The binder covers a largely helical face of a DUF3775 domain-containing protein from Boseongicola sp., where aromatic side chains lie among charged ones and stretches of loop offer exposed backbone.

Target sequence: MLDISTGKIVRVIFLSREYGPESTHLTDYISGLNEDEQIGLVALMWVGRETFGADELAEAKQTAREEATAPTEQYLSGIPSLAEYLEDGLDALGIDVADAEDHM

Starting nanobody (VHH): QVQLVETGGGLVQPGGSLRLSCTASGFTISSYAMTWYRQAPGKQRELVAVILRSGTPTNYTDSVRGRFTISRDNTKNMVYLQMNSLKPEDTAVYYCNVLTSNSWGQGTQVTVSS

Modelled complex:
């Protein structure tokens, strides 16, 4: 559904918090993800920000794919509350981040 | 050159109305969802409303629901925010943008004060 693993999402959250917005650690990681993974990240952030509802994930992904104006790493790294939005998106979708950690 | 220019802000009394305009140049808005954001002093910029390519408005923030209306006119390449029943809490700089962009213009100041 998201086309990106929870482990990769958690990594983005970590990099955003640890190094802050627009860091090369964050932008390099996001730029290395494939297109479907990047679209999933943008859609997840929009669900967390309530730009789209949790039941509108397909529409959010389509919008991210069809209406992109900049590389995903540039767009996402410029969002100050990126980590919080991603976490809120996971919660809204019922996705448990504890499963992405190695004790699952 | 791609540009979004916000106009229509000003000083208004509580209970009053303003209509903000966003004029796009260098691209056509017809292919994009468009947004209004606002930023009050000392606060983070917050989403106010989204209007989809189809013209369907969505995602009004709770504090403005029922009072603000986002609309678009693709033939004029413009986006609007009609603000009714204004409150002091609506005081902010208002910004228009493409949903998929986080590059910001100057915005337009709205001040609601008696």
């Amino acid at each position: 559904m998201l086309d990106i693993s929870t482990g990769k999402i958690v990594r983005v959250i970590f990099l955003s918090r640890e190094y802050g917005p627009e860091s090369t650690h964050l932008t390099d990681y996001i730029s290395g993800l494939n297109e479907d993974e990047q679209i999933g990240l943008v859609a997840l952030m929009w669900v967390g920000r309530e730009t789209f509802g949790a039941d509108e994930l397909a529409e959010a992904k389509q919008t991210a794919r069809e209406e992109a104006t900049a590389p995903t790493e540039q767009y996402l790294s410029g969002i100050p509350s990126l980590a919080e939005y991603l976490e809120d998106g996971l919660d809204a979708l019922g996705i448990d981040v504890a499963d992405a950690e190695d004790h699952m | 050159q791609v540009q979004l220019v916000e106009t229509g802000g000003g000083l208004v009394q509580p209970g009053g109305s303003l209509r903000l305009s966003c004029t796009a140049s260098g691209f056509t808005i017809s292919s994009y969802a468009m947004t209004w954001y606002r930023q009050a002093p000392g606060k983070q910029r917050e989403l106010v409303a989204v209007i989809l390519r189809s013209g369907t408005p969505t995602n009004y923030t709770d504090s403005v629901r029922g009072r603000f209306t986002i609309s678009r006119d693709n033939t004029k390449n413009m986006v609007y925010l009609q603000m009714n029943s204004l409150k002091p809490e609506d005081t902010a700089v208002y910004y228009c943008n493409v949903l998929t962009s986080n590059s910001w213009g100057q915005g337009t100041q709205v001040t609601v004060s008696s």

Numbering runs sequentially along each chain, without an antibody scheme. At the start, the binder's CDR1 and CDR2 meet target E66, E67 and the loop around T51, while CDR3 lies against target W46, T69 and Y75. All structures and outcomes here come from computation, not experiment. Each design mutates the template, meaning the best binder so far.

The first design makes A33H in CDR1, where alanine hydrogen-bonds to target E67 through its backbone. Once histidine is introduced, the predicted interaction weakens. The model cannot place this binder reliably, and the ring may be too bulky for the spot.

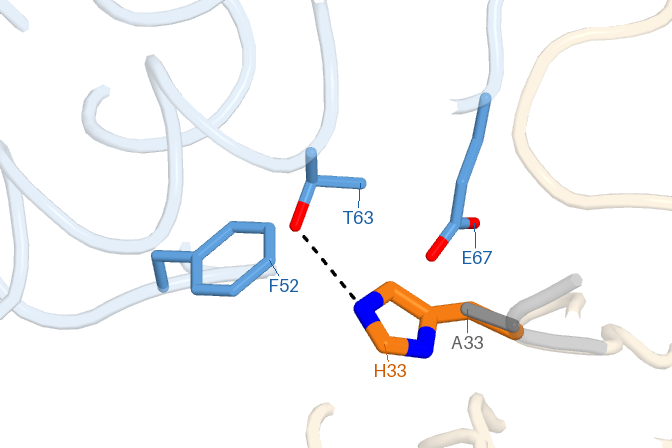
A33H near target F52, T63 and E67, with the old side chain gray, the new one orange and target residues blue. The close-ups each come from a single predicted structure, whose polar contacts are dashed; the discussion ignores those that don't recur across predictions.

Next come S31H, R53H, V98S and T100L together. S31 and V98 only graze the target, R53 forms salt bridges with target E66 and E67, and T100 hydrogen-bonds to target E67 and T69. All told, this variant is predicted to bind far more weakly. No dependable complex emerges; removing the arginine's charge and the threonine's hydroxyl is a plausible cause, though neither change is isolated.

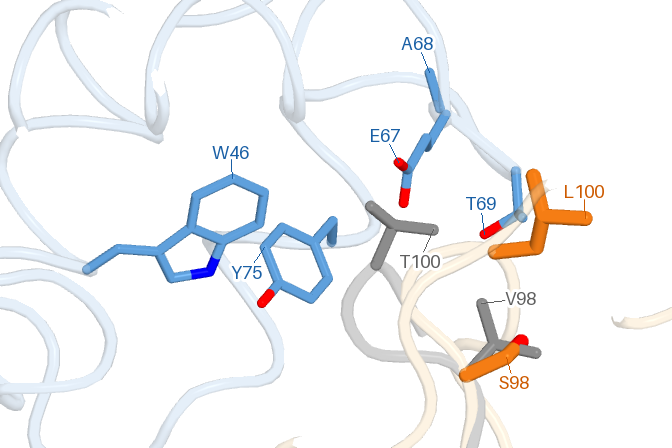
T100L and V98S, overlaid on the template's pose, with target W46, E67, A68, T69 and Y75.

A33S returns to the alanine whose backbone bonds to target E67. Provided serine is present, the binder's hold is expected to tighten greatly. The backbone bond stays and the hydroxyl adds its own to E67, so a small donor seems well matched to this carboxylate. A33S enters the template.

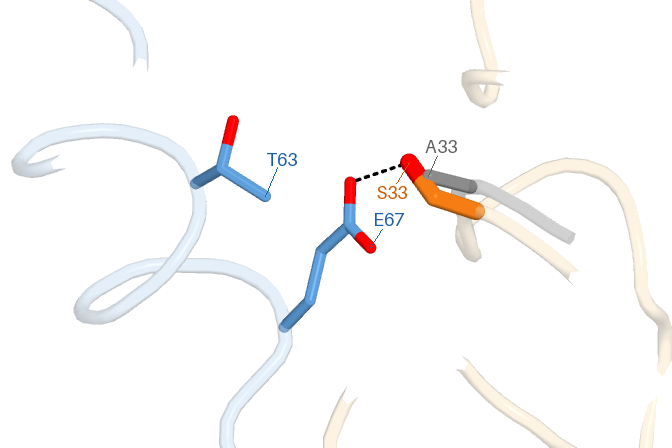
A33S with target T63 and E67.

T100Y replaces the CDR3 threonine that rests against target W46 and hydrogen-bonds to E67 and T69. In the model, it seems that tyrosine, placed in this template, is unfavorable to binding. The ring reaches target V42, A64 and Y75, but the threonine's side-chain bonds vanish and binder N59 loses bonds to target R49 and T51. Here the extra packing apparently fails to repay those losses.

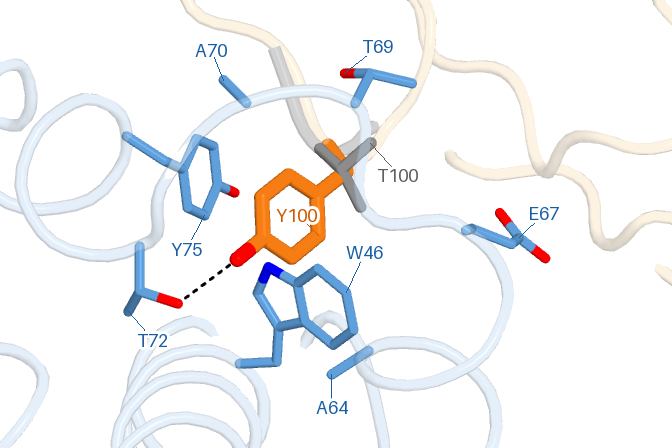
T100Y with target W46, A64, E67, T69, A70, T72 and Y75.

Another design combines Y32I, N59K, S101P and N102F. Y32 lies against target E67 and T69, N59 bonds to the target's R49–T51 backbone, S101 skims T69 and Y75, and N102 bonds to the backbone of Q74 and Y75. What the set does is sharply reduce predicted binding. I32 and K59 hardly reach the target, while P101 and F102 make only packing contacts. The hydrogen bonds lost at both ends of the interface probably contribute.

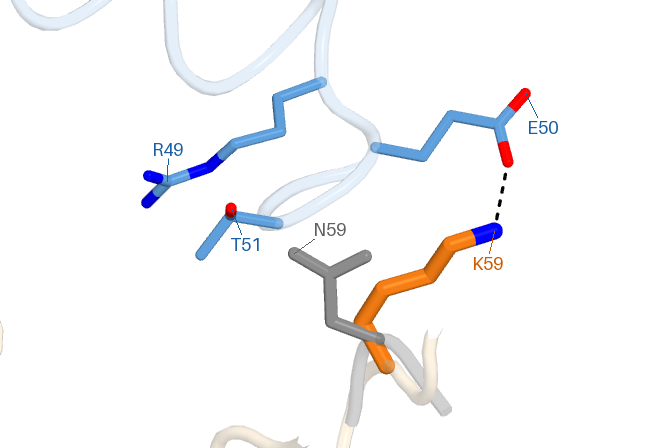
N59K with target R49, E50 and T51.

N59Y changes only the CDR2 asparagine that bonds to the target's R49–T51 loop. Once it is introduced, the computed interaction persists essentially unaltered. The ring leans on target E50 and T51, and binder T58 picks up a bond to the T51 backbone, perhaps offsetting the bonds given up. The template keeps N59.

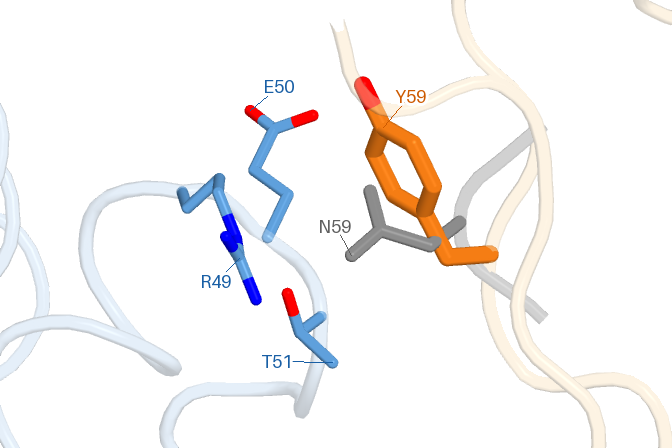
N59Y with target R49, E50 and T51.

L99Y alters the CDR3 leucine that sits against target W46 and T51 and bonds to Y75 through its backbone. All told, the modelled variant binds far more weakly. Its placement is uncertain, which suggests that a long, rigid ring does not fit here.

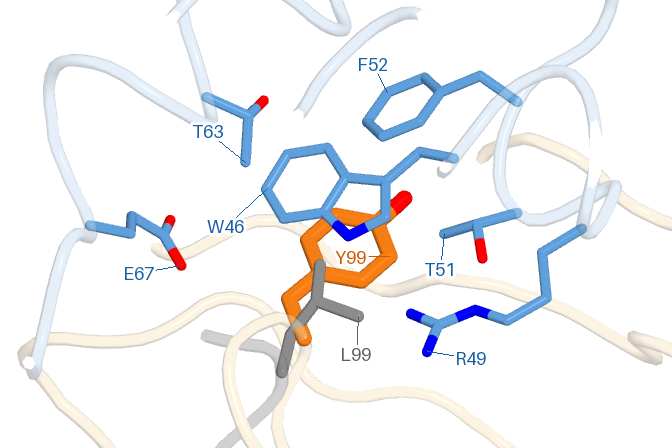
L99Y with target W46, R49, T51, F52, T63 and E67.

N102Q lengthens the CDR3 amide that bonds to the backbone of target Q74 and Y75. With glutamine present, the predicted hold tightens. Those bonds disappear, but the side chain lies along target Y75, G78 and now I79, and this broader contact may explain the gain. N102Q is carried forward.

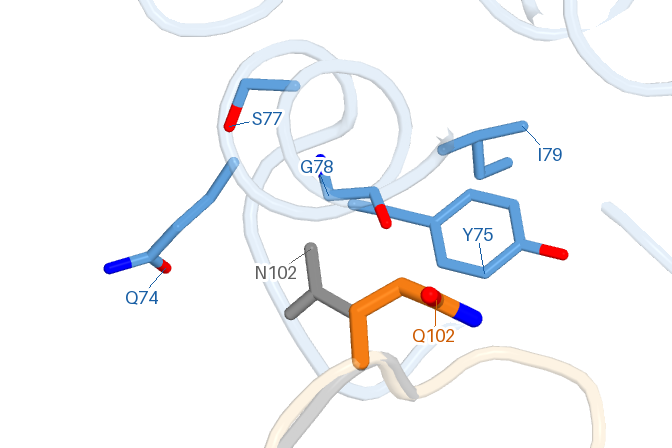
N102Q with target Q74, Y75, S77, G78 and I79.

S101G removes a side chain that only brushes target T69 and Y75. Glycine here appears unfavorable to computed binding. Its own contacts are similar, but binder L99 loses its packing with target T51, T100 its packing with E67, and Y37 its bond to R49. A more flexible CDR3 may position its neighbors less well.

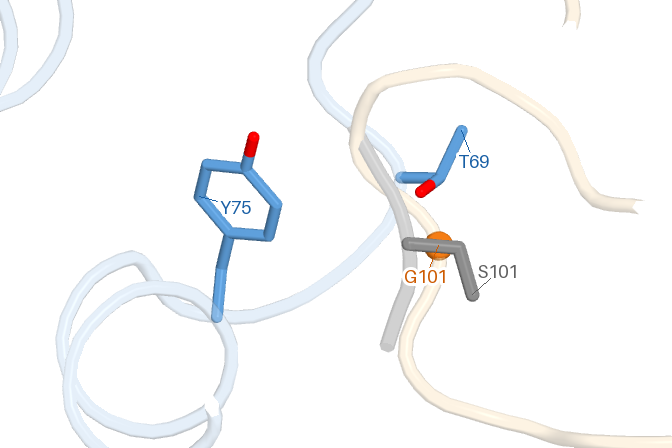
S101G with target T69 and Y75.

L52K, L99E, T100Y and Q102N arrive together. In the template, L52 touches target F52, L99 touches W46 and T51, T100 bonds to E67 and T69, and Q102 lies along Y75, G78 and I79. What the combination does is boost predicted binding. K52 bonds to the target's T51 backbone, E99 forms a salt bridge with target R49 and a hydrogen bond to Y75, and N102 settles against target A70 and Q74. Y100 packs among target V42, W46, A64 and Y75, this time also bonding to T72. Since T100Y alone was unfavorable, its value probably depends on its neighbors, though no mutation can be credited individually. All four join the template.

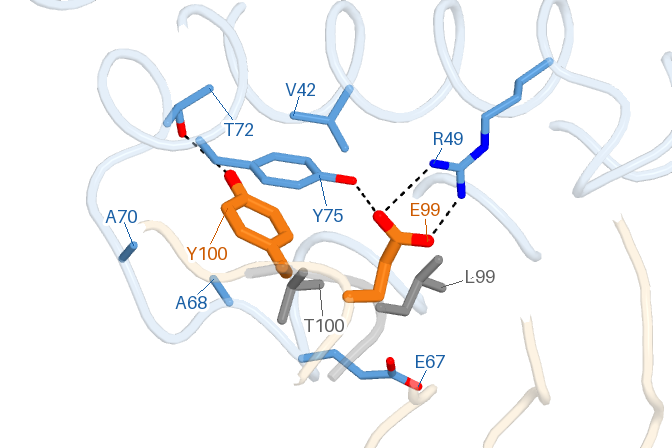
T100Y and L99E with target V42, R49, E67, A68, A70, T72 and Y75.

The next design carries S31P, Y32I, E99G and S101D. The serines are peripheral, whereas Y32 rests on target E67 and T69, and E99 pairs with target R49. Once these mutations are introduced, the predicted interaction weakens drastically. The model finds no trustworthy arrangement; the missing salt bridge and altered loop flexibility are both candidate causes.

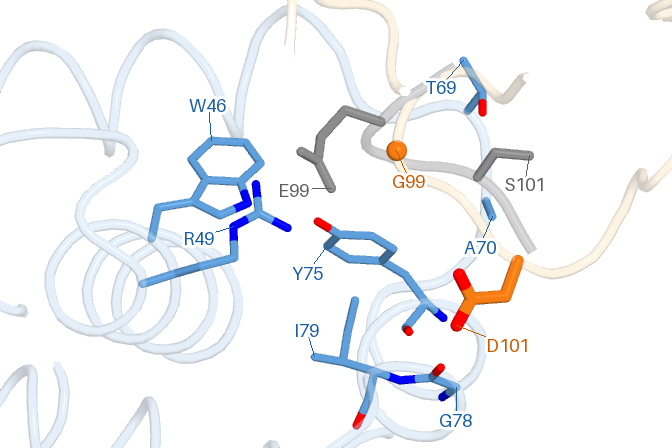
E99G and S101D, overlaid on the template's pose, with target W46, R49, T69, A70, Y75, G78 and I79.

S101R puts a long, charged side chain where serine skims target T69, A70 and Y75. All told, the variant is expected to bind more weakly. Arginine gains no firm contact, and binder Y100 loses a backbone-to-backbone bond with target T69. As with glycine, the cost seems to fall on neighboring residues.

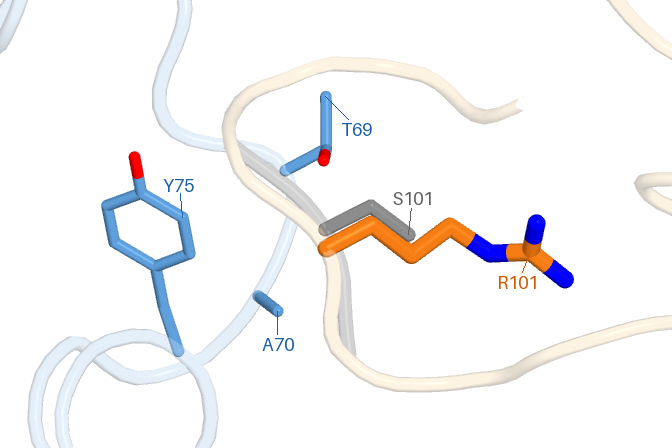
S101R with target T69, A70 and Y75.

S33A, P57T, E99L and Y100R follow as a group. S33 bonds to target E67, P57 has no lasting contact, E99 pairs with target R49, and Y100 fills the space beside target V42 and W46. With these in place, the modelled hold loosens greatly. R100 bonds to target A64 and T72 but misses V42 and T69, and L99 packs without a salt bridge. A33 lacks the hydroxyl that helped earlier, likely one of several costs.

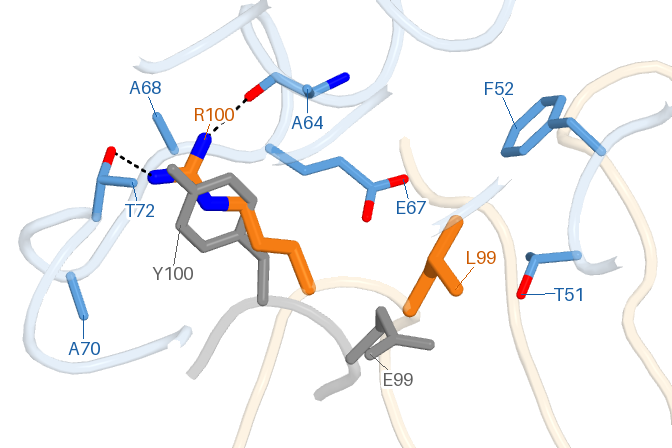
Y100R and E99L with target T51, F52, A64, E67, A68, A70 and T72.

V50I enlarges a CDR2 valine that just reaches target R49. The mutation seems inconsequential for predicted binding. Isoleucine only grazes target R49 and T51, so the added carbon apparently buys little, and valine stays.

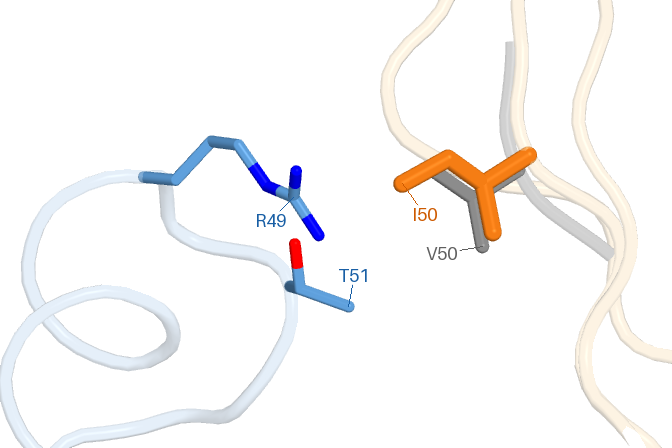
V50I with target R49 and T51.

Y32R replaces the CDR1 ring lying against target E67 and T69. What it does, in the model, is reduce binding. Arginine touches E67 and bonds to its backbone, but forms no salt bridge and leaves T69. A ring spanning both residues seems more useful than a positive charge.

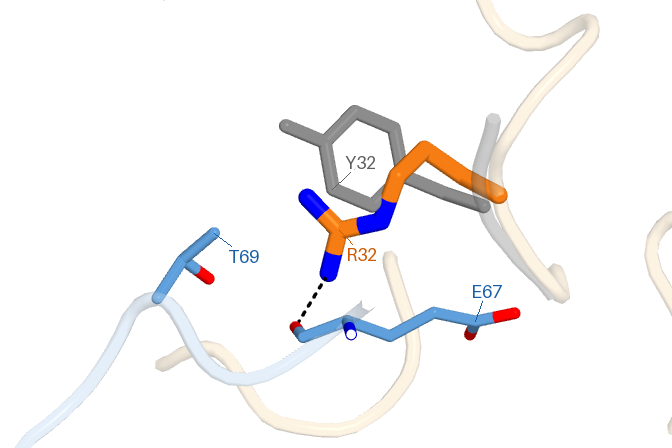
Y32R with target E67 and T69.

Y32K swaps the same ring, with its contacts to target E67 and T69, for lysine. Once it is introduced, the computed interaction weakens severely. Lysine merely brushes target E66, E67 and T69, and, as with arginine, binder R53 loses its packing with E67. Lacking even arginine's hydrogen bond may be why it fares worse.

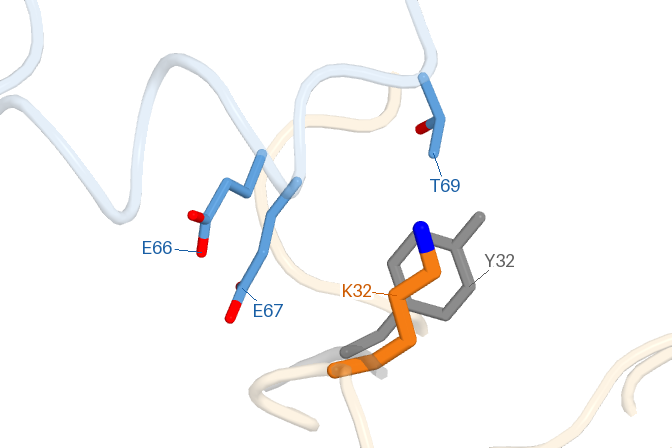
Y32K with target E66, E67 and T69.

K52W, Y100M, S101L and N102M change CDR2 and CDR3 at once. K52 bonds to target T51, Y100 to T69 and T72, S101 makes only glancing contact, and N102 touches target A70 and Q74. All told, predicted binding is far weaker. No reliable complex forms in the model, possibly because these hydrophobic replacements cannot reproduce the polar contacts.

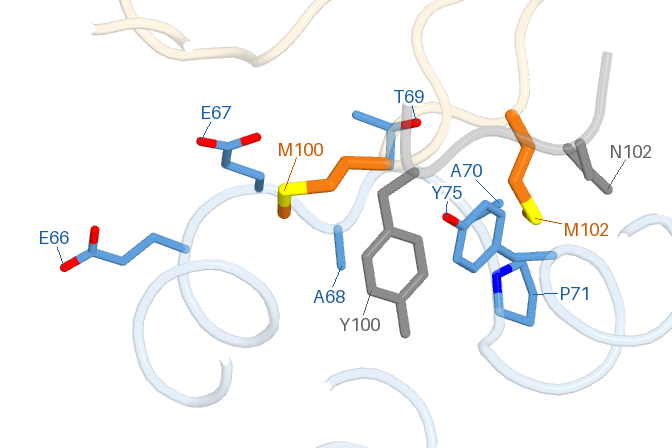
Y100M and N102M, overlaid on the template's pose, with target E66, E67, A68, T69, A70, P71 and Y75.

Y100L changes only the tyrosine that packs among target V42, W46 and Y75 and bonds to T72. Provided leucine is present, the hold is predicted to loosen. Leucine keeps target W46, A64, E67 and Y75 but loses V42, A68 and T72, suggesting that tyrosine's reach and hydroxyl matter in this template.

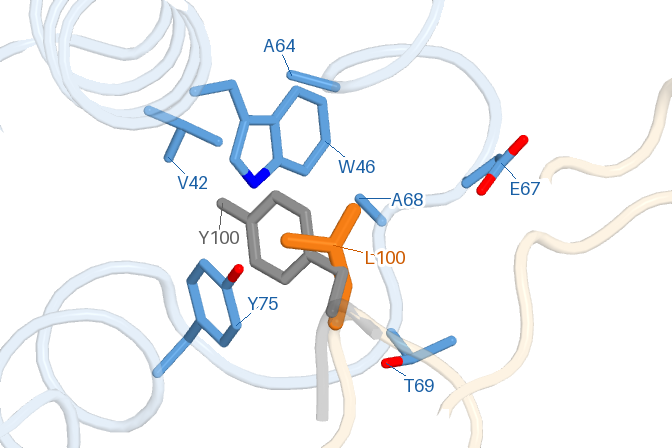
Y100L with target V42, W46, A64, E67, A68, T69 and Y75.

S31G, S33Y, N59S and Y100W make up another design. S31 grazes target E67 and S33 bonds to it, while N59 bonds to target R49 and T51, and Y100 to T69 and T72. The set appears highly unfavorable to modelled binding. S59 still bonds to the same loop, but W100 packs without hydrogen bonds, and Y33 leaves E67 for target T51, F52 and T63. Binder R53 also loses its salt bridge to target E66. The larger rings may disturb the fit, though neither is isolated.

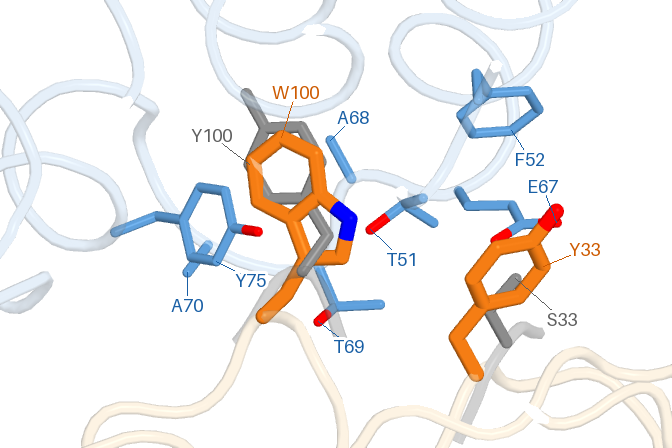
Y100W and S33Y with target T51, F52, E67, A68, T69, A70 and Y75.

The best design overall carries A33S, L52K, L99E and T100Y, with position 102 back at asparagine. It is predicted to bind far better than the starting nanobody, and its interface is modelled with confidence.

Final sequence: QVQLVETGGGLVQPGGSLRLSCTASGFTISSYSMTWYRQAPGKQRELVAVIKRSGTPTNYTDSVRGRFTISRDNTKNMVYLQMNSLKPEDTAVYYCNVEYSNSWGQGTQVTVSS

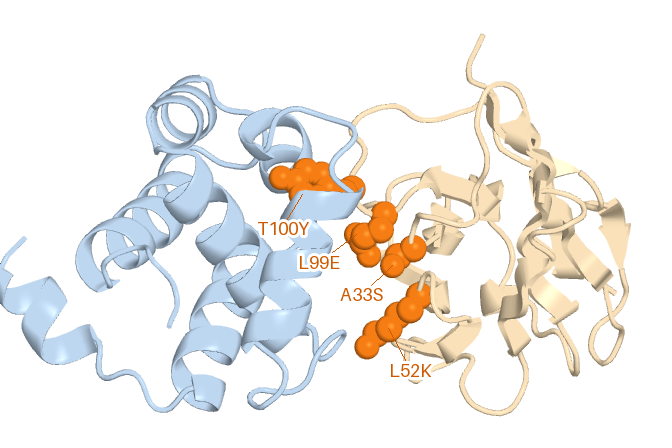
The whole final complex, with the target pale blue, the binder pale orange and side chains that differ from the start as orange spheres.

The predictions favor a binder that surrounds target E67 with a small hydroxyl at position 33, a tyrosine at 32 that also covers target T69, and an arginine at 53 that also pairs with target E66. In CDR3 they favor glutamate at 99, facing target R49 and Y75, together with tyrosine at 100, packed among target V42, W46 and Y75 and bonded to T72. That pair succeeds in the company of binder K52, which engages target T51 and F52, and N102, so the four are best kept together. Serine suits 101 despite its slight contact, and there is some latitude for isoleucine at 50 and tyrosine at 59.

The predictions argue against rings at 33 or 99, lysine or arginine at 32, glycine or arginine at 101, and trading the hydrogen bonds at 100 for packing alone.